The surface this binder covers is mostly helical, with a short strand along one side and a loop at one end. Acidic side chains and a few lysines lie among its patches of nonpolar residues. It belongs to a RelE/ParE family toxin of a type II toxin-antitoxin system from Atopobiaceae, and the sequence used may be one domain of that protein.

The target: MACEVVVTDEAKEDLDAAVLYLTESLGVPAAAGDLLDAFDGFVAKVEAFPLMYPTARESRLARLGYRKAALEGYLALYRVKGEKVYVAHVFHQSQDYARLV

The starting binder, a nanobody: QVQLVESGGGLVQAGGSLRLSCAASGRISKGDLMGWYRQAPGKQRELVAAIDTDDMAGYGDFVKGRFTISRGNAKNTVYLQMNSLSVEDTAVYYCAAKVPPKYGEYSPTTTSIIYWGQGTQVTVSS

The two are predicted to dock like this:
Amino acid sequence: MACEVVVTDEAKEDLDAAVLYLTESLGVPAAAGDLLDAFDGFVAKVEAFPLMYPTARESRLARLGYRKAALEGYLALYRVKGEKVYVAHVFHQSQDYARLV
Amino acid sequence: QVQLVESGGGLVQAGGSLRLSCAASGRISKGDLMGWYRQAPGKQRELVAAIDTDDMAGYGDFVKGRFTISRGNAKNTVYLQMNSLSVEDTAVYYCAAKVPPKYGEYSPTTTSIIYWGQGTQVTVSS
Repeated sequence: MACEVVVTDEAKEDLDAAVLYLTESLGVPAAAGDLLDAFDGFVAKVEAFPLMYPTARESRLARLGYRKAALEGYLALYRVKGEKVYVAHVFHQSQDYARLV
Repeated sequence: QVQLVESGGGLVQAGGSLRLSCAASGRISKGDLMGWYRQAPGKQRELVAAIDTDDMAGYGDFVKGRFTISRGNAKNTVYLQMNSLSVEDTAVYYCAAKVPPKYGEYSPTTTSIIYWGQGTQVTVSS
């Protein structure tokens, strides 16, 4: 079942901030490029297979319906609602993202 | 631009197996998916399987473990091993490459571009 993918404004802001951090604070623009490539690939995959990635293991995120996809040291949180996939957040894997949602 | 050439279709008895191959010419980038769709007479084209450059694969629900998608050593080739075939698997099978838009080009929704092969007929007789 193919789904329409909506990348929310919050997720875009998260991704932009991650790219800026990698390029400007850490001076590793190759890693920022890798993250963007991984994100584009993630979008293509959930467009084709919305249930491909597992439900988040954190109980609060699971109750809210989040699924979690790993992205080169980051992760994307998304939900499937009807025939749409909503990409809601992008966090670094070390963040306390269950509390931030 | 990506060109895709399928091979390996044909006639097979129910319960049998076939292996489809697809060679891509042109560049397959990280983030792109290669895979297979099928279209039976009177039905819409449906996704069978797709695989990324890291060998992460997805399958349509109707596959039920019967098919396996894989990549060749050179990333430009994908295979679909089809086992336990039944009459309902009769269709034209299309190799496909899905290329997502780059970040920054997303609209309110995001839609990948799909490049199609010519199709190869698979016919399963009872």

Every structure and every statement about binding here comes from computation, with no experimental measurement behind it. Residues are numbered sequentially along each chain, without an antibody numbering scheme.

At the start, the nanobody meets the target with its three variable loops, CDR1, CDR2 and CDR3, and with framework residue Leu47. Each step edits the running best, initially the starting design, and is compared with it.

The first step is S112Q in CDR3, where the serine hydrogen-bonds to target Glu47 through both backbone and side chain. The design ranks far lower and is dropped. No reliable placement of the binder emerges, so there are no new contacts to inspect. Glutamine also makes hydrogen bonds, but it may be too long for a spot where the backbone sits so close to its partner.

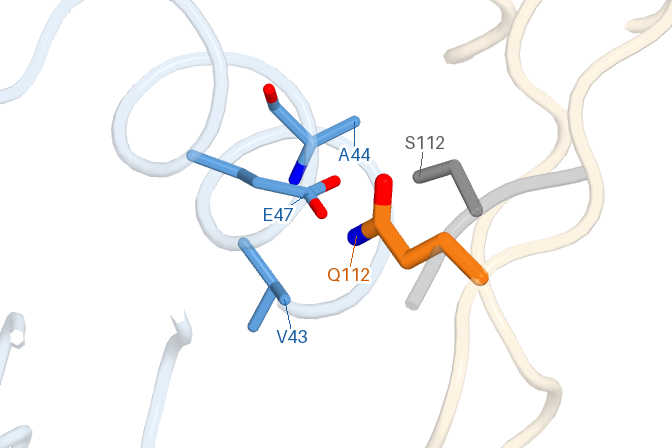
S112Q beside target Val43, Ala44 and Glu47, with the old side chain in gray, the new one in orange and target residues in blue. In every panel, a dashed line is a polar contact in that particular model; some don't hold up in repeat predictions, and the text doesn't count them.

Step 2 pairs K102T with T110L, both in CDR3. Lys102 forms a salt bridge with target Asp37, while Thr110 only grazes target Val5 and Glu47. The modelled interaction gets much weaker, and the starting design stays. Again the complex is too uncertain to read. The lost charge or the bulkier leucine could be responsible, and this step cannot separate them.

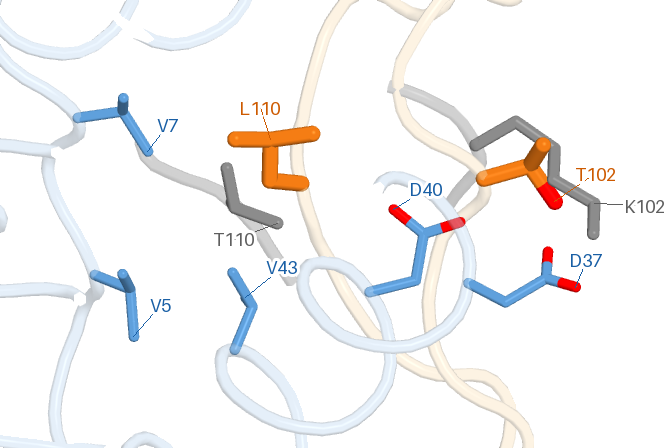
K102T and T110L with target Val5, Val7, Asp37, Asp40 and Val43.

Step 3 is G31S in CDR1, where the glycine lies at the edge of contact with target Asp37, Gly41 and Ala44. The edit is predicted to improve binding greatly and enters the running best. Ser31 hydrogen-bonds to the backbone of target Asp37 and rests against Asp40, so a small polar side chain seems to fill a gap beside the helix. Other contacts shift too. Binder Lys30 trades its salt bridge with target Glu72 for one with Asp34, and binder Thr110 gains a hydrogen bond to the backbone of target Val5. Binder Met56 and Tyr106 lose their packing against target Lys45 and Val43, respectively.

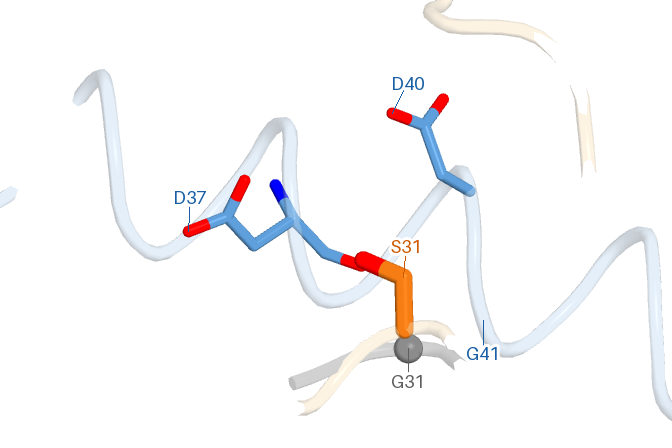
G31S with target Asp37, Asp40 and Gly41.

Step 4 combines K98I and T111K in CDR3. Lys98 lies against target Ala44, Glu47 and Ala48 and forms a salt bridge with the glutamate, which Thr111 just brushes. The result ranks higher, and both edits are carried forward. Ile98 has no lasting target contact and Lys111 hardly reaches Glu47, so the contacts do not explain the gain. The pair does keep a positive charge near that glutamate, but neither edit can take the credit alone.

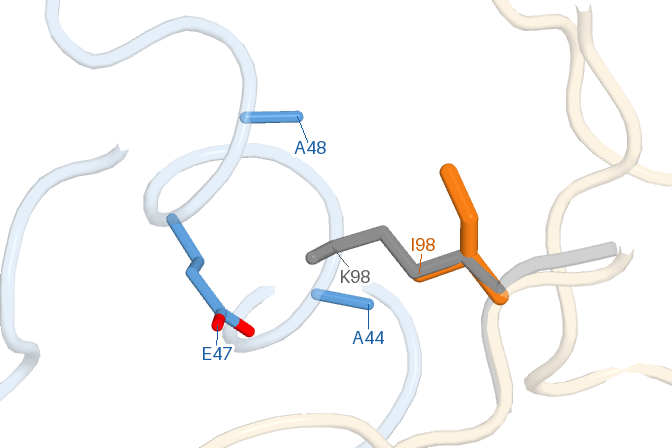
K98I with target Ala44, Glu47 and Ala48.

Step 5 makes M34L in CDR1 and T110V in CDR3. Met34 has no regular partner on the target, whereas Thr110 touches target Val5 and hydrogen-bonds to its backbone. The ranking is essentially unchanged, and neither edit is kept. Leu34 also stays out of contact. Val110 makes a backbone-to-backbone hydrogen bond with Val5 and nestles against target Val5 and Val43. Valine resembles threonine in shape, so this may be an even trade of a hydroxyl for nonpolar contact.

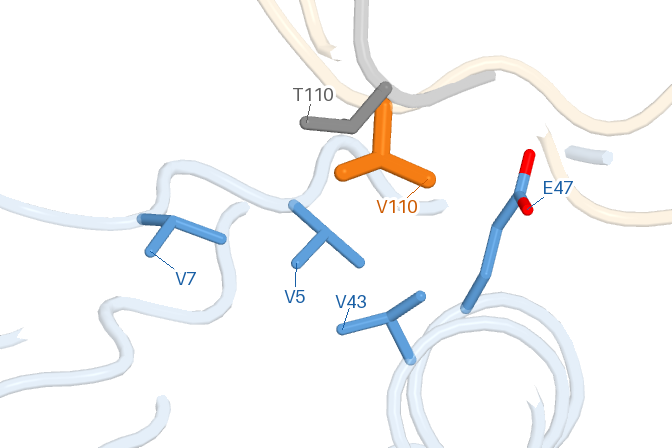
T110V with target Val5, Val7, Val43 and Glu47.

Step 6 brings G58F in CDR2 and Y106G in CDR3. Gly58 skims target Phe49 and Met52, while Tyr106 leans on target Val7 and Phe39 and hydrogen-bonds to Asp40. The modelled interaction gets weaker, so the pair is set aside. Phe58 reaches target Lys45, Phe49 and Met52, but Gly106 holds no contact. Binder Leu47 also loses target Ala48, and binder Met56 loses target Met52 and Tyr53. The new ring may displace its neighbours, or the glycine may loosen CDR3.

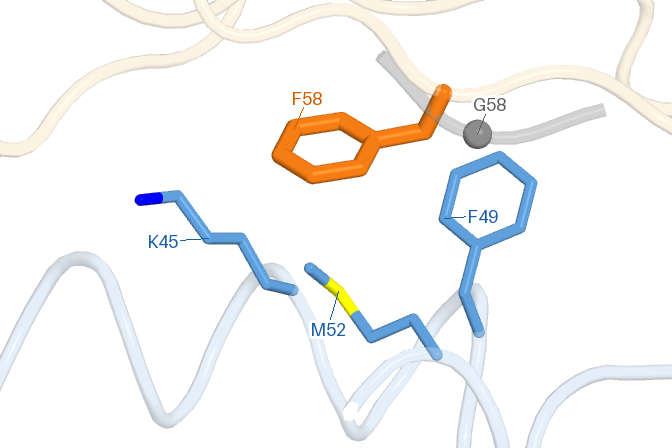
G58F with target Lys45, Phe49 and Met52.

Step 7 is K102R. In the running best, binder Lys102 no longer pairs with target Asp37 and only brushes Asp40. Predicted binding stays about level, and lysine remains. Arginine makes the same faint contact, which suggests that one long positive side chain serves as well as the other here.

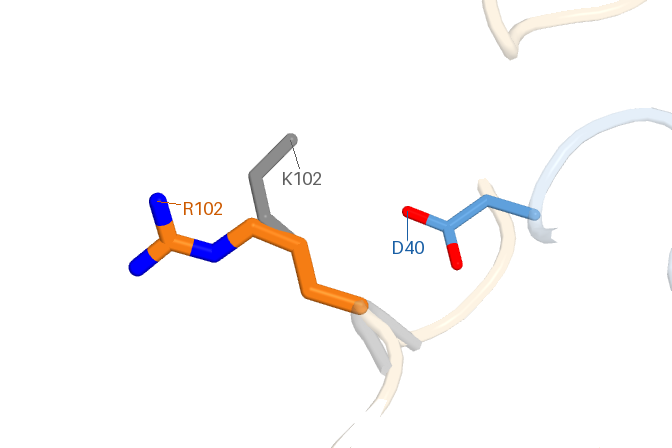
K102R beside target Asp40.

Step 8 joins Y106T to T110V, replacing the tyrosine that meets target Val7, Phe39 and Asp40 and the threonine bonded to target Val5. The design ranks about the same and is not adopted. Thr106 makes no persistent contact, while Val110 again pairs with the Val5 backbone and touches target Val43. Either the tyrosine matters less than its contacts imply, or the valine offsets its loss.

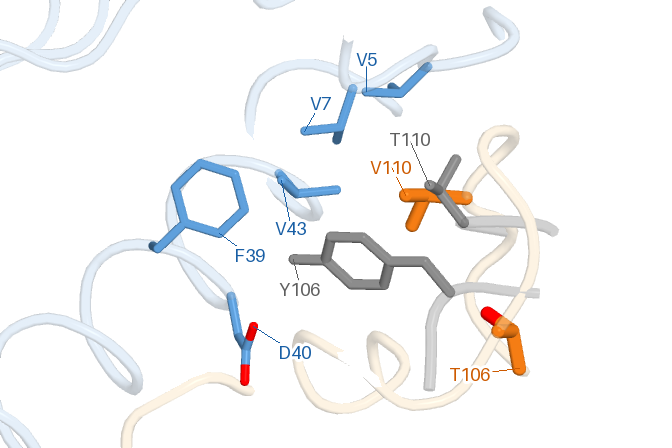
Y106T and T110V with target Val5, Val7, Phe39, Asp40 and Val43.

Step 9 makes D52Q and G58F in CDR2. Asp52 lies against target Lys45 in a salt bridge, and Gly58 is scarcely in touch with target Phe49 and Met52. Together the edits are predicted to impair binding severely, and both are discarded. Gln52 keeps a hydrogen bond to Lys45, whose salt bridge passes to binder Asp55. Phe58 makes the same contacts as in step 6, while binder Leu33, Leu47 and Ala50 lose their packing on target Ala44, Ala48 and Phe49, respectively. Both Phe58 designs shed nearby contacts, which hints at crowding, though removing the charge at position 52 may also cost.

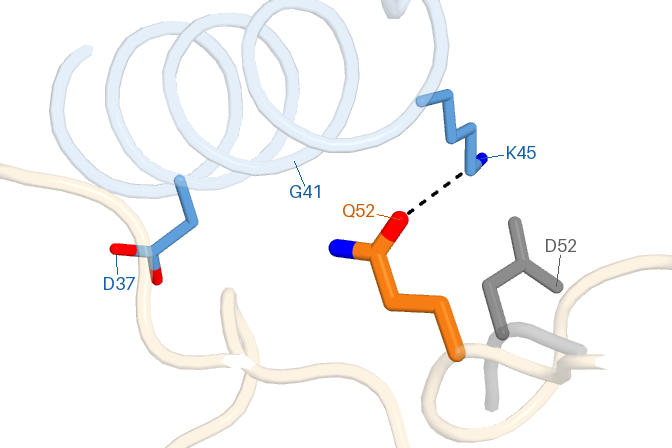
D52Q with target Asp37, Gly41 and Lys45.

Step 10 is S31N, at the serine that bonds to the backbone of target Asp37 and touches Asp40. This design ranks lower, so serine stays. Asn31 rests on Asp37 but makes neither of the serine's interactions. Its larger amide probably cannot take up the position that the hydroxyl holds against the helix.

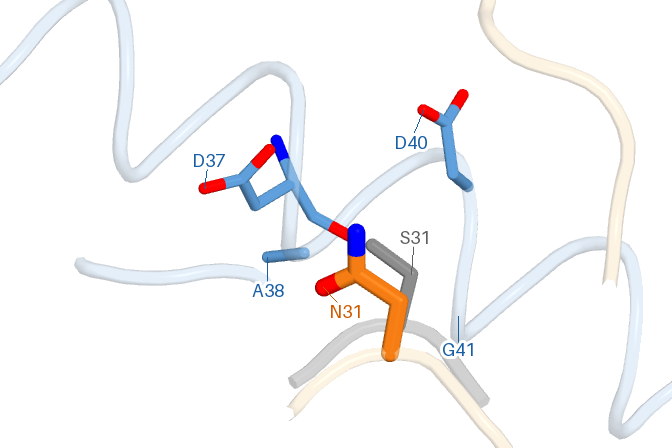
S31N with target Asp37, Ala38, Asp40 and Gly41.

Step 11 combines S31G with I114T in CDR3. Ser31 still engages target Asp37 and Asp40, whereas Ile114 has no steady partner on the target. The modelled interaction becomes far weaker, and the running best stands. Gly31 merely grazes target Gly41, and Thr114 remains out of contact. Given step 3, losing the serine is the likely cause, although an effect of I114T cannot be excluded.

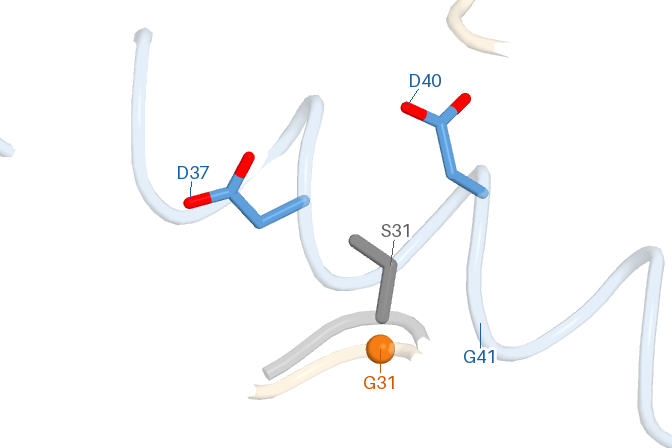
S31G with target Asp37, Asp40 and Gly41.

Step 12 pairs L33Q in CDR1 with D52E in CDR2. Leu33 covers target Ala44 and Lys45, and Asp52 forms its salt bridge with that same lysine. The design ranks far lower and is dropped. The binder cannot be placed with confidence, so any reason is tentative. Glutamine brings a polar group to a nonpolar contact, and glutamate, though still negative, may carry its charge too far out.

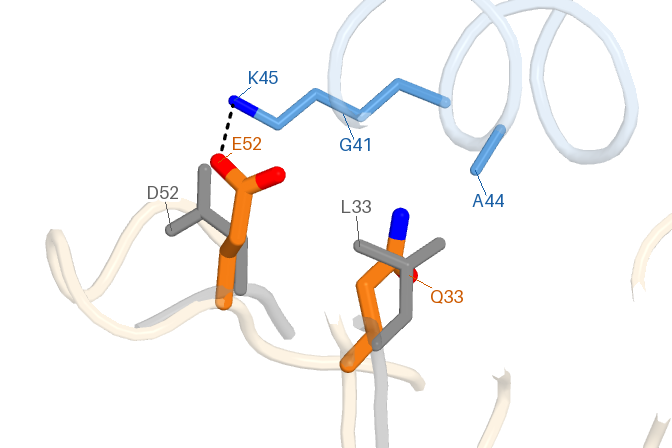
L33Q and D52E with target Gly41, Ala44 and Lys45.

Step 13 is K111D, reversing the charge of a binder residue that only lightly touches target Glu47. The edit is predicted to impair binding, and lysine is retained. Asp111 puts a negative charge close to the glutamate, making repulsion the likely reason. Charges act over a distance, so even a position with little direct contact can matter.

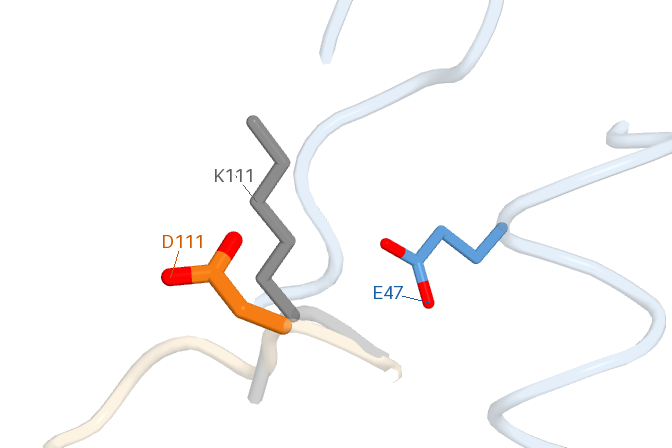
K111D beside target Glu47.

Step 14 is Y106R alone, at the tyrosine that contacts target Val7, Phe39 and Asp40. The modelled interaction is about as strong as before, and the running best is unchanged. Arg106 finds no stable contact with the target. Read with step 8, this suggests that the tyrosine is dispensable, and that the decline in step 6 owes more to Phe58 or to glycine's flexibility than to the missing tyrosine contacts.

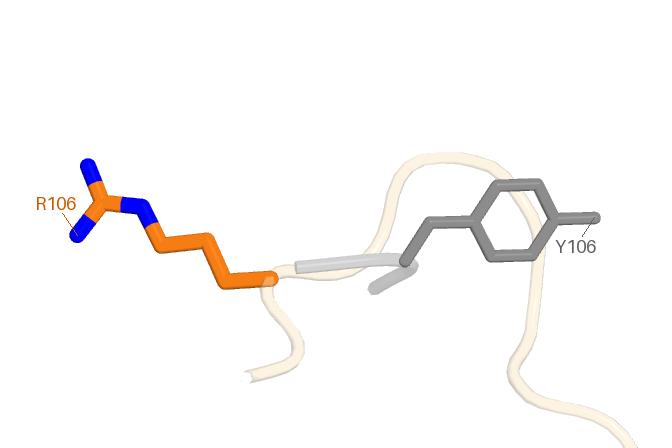
Y106R, with the old binder laid onto the new pose and no target residue near enough to draw.

Step 15 makes P108S and T110V in CDR3. Pro108 has no consistent target contact, and Thr110 touches target Val5 and bonds to its backbone. The modelled interaction gets stronger, and both edits join the running best. Ser108 pairs backbone to backbone with target Val7 and hydrogen-bonds to target Lys12, which the backbone of binder Ser107 now also engages. Val110 pairs with the Val5 backbone and packs against target Val5 and Val43, while binder Tyr106 lets go of target Phe39 and Asp40. Proline lacks a backbone NH and restricts the chain, so replacing it plausibly lets the loop lie along the target's strand. The earlier designs carrying T110V rank level, which points toward P108S, but the serine is untested alone and may need the valine.

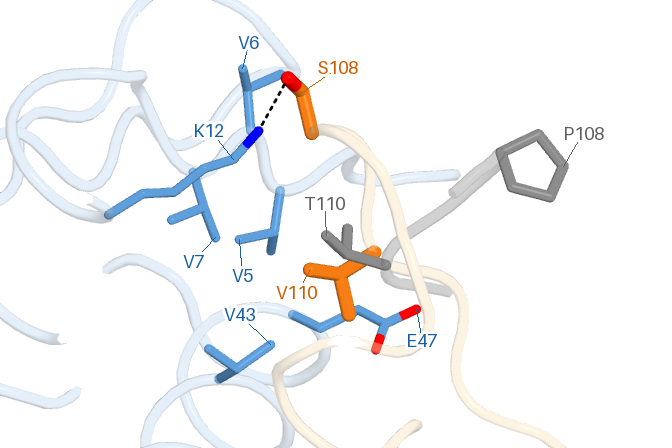
P108S and T110V with target Val5, Val6, Val7, Lys12, Val43 and Glu47.

Step 16 is Y103R in CDR3. Tyr103 sits among target Lys12, Leu15, Asp16, Leu36 and Phe39. Its side chain hydrogen-bonds to Asp16 and the Lys12 backbone, and its own backbone bonds to target Asp40. The design ranks lower, and tyrosine stays. Arg103 keeps the Leu36 and Asp40 contacts and adds a salt bridge with target Asp37, but loses the rest. Binder Ser31 loses its bond to Asp37, although binder Tyr106 regains target Phe39, Asp40 and Val43. A salt bridge apparently cannot replace a ring that fills a partly nonpolar pocket and hydrogen-bonds within it.

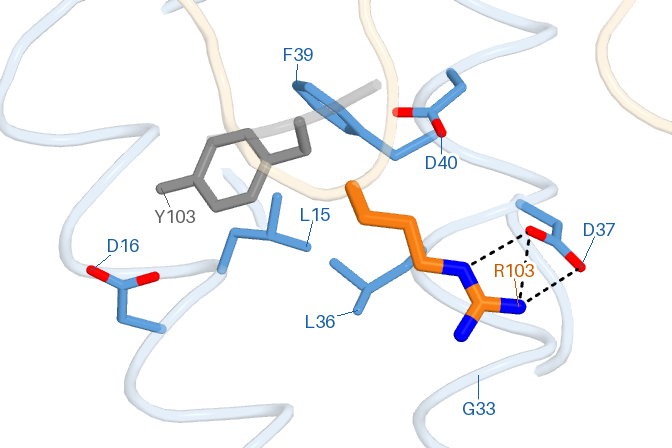
Y103R with target Leu15, Asp16, Leu36, Asp37, Phe39 and Asp40.

The best design overall comes from step 15 and carries G31S, K98I, P108S, T110V and T111K. It ranks far higher than the start, and its interface is predicted with confidence.

Its sequence: QVQLVESGGGLVQAGGSLRLSCAASGRISKSDLMGWYRQAPGKQRELVAAIDTDDMAGYGDFVKGRFTISRGNAKNTVYLQMNSLSVEDTAVYYCAAIVPPKYGEYSSTVKSIIYWGQGTQVTVSS

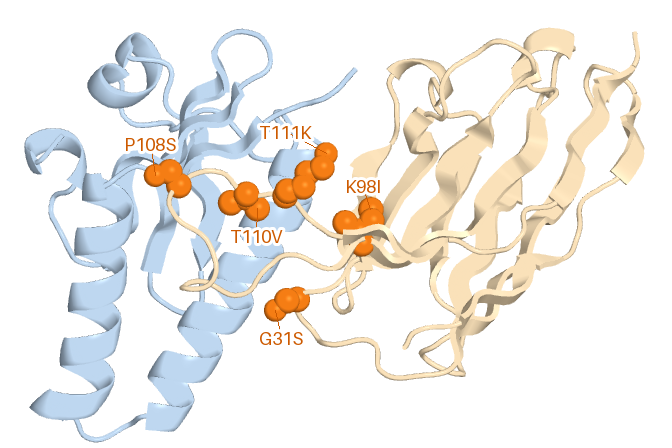
The whole final complex, with the target in pale blue, the binder in pale orange and the side chains that differ from the start as orange spheres.

Against this target, the predictions favor a small hydrogen-bonding serine at binder position 31, beside target Asp37, and a tyrosine at 103, in the pocket lined by target Leu15, Leu36 and Phe39. They favor Ser108 together with Val110, laying the CDR3 backbone along target Val5 and Val7. Near target Glu47, they favor a short serine at 112 and the pairing of Ile98 with Lys111. Nonpolar Leu33 and acidic Asp52 appear worth keeping around target Lys45, though both were changed only alongside other edits. Position 106 tolerates threonine or arginine, and position 102 accepts either lysine or arginine.

The predictions argue against glycine or asparagine at 31, arginine at 103, a negative charge at 111 and the longer glutamine at 112. Less certainly, they also disfavor a bulky ring at 58, whose added contacts come with lost packing around target Ala48 and Phe49.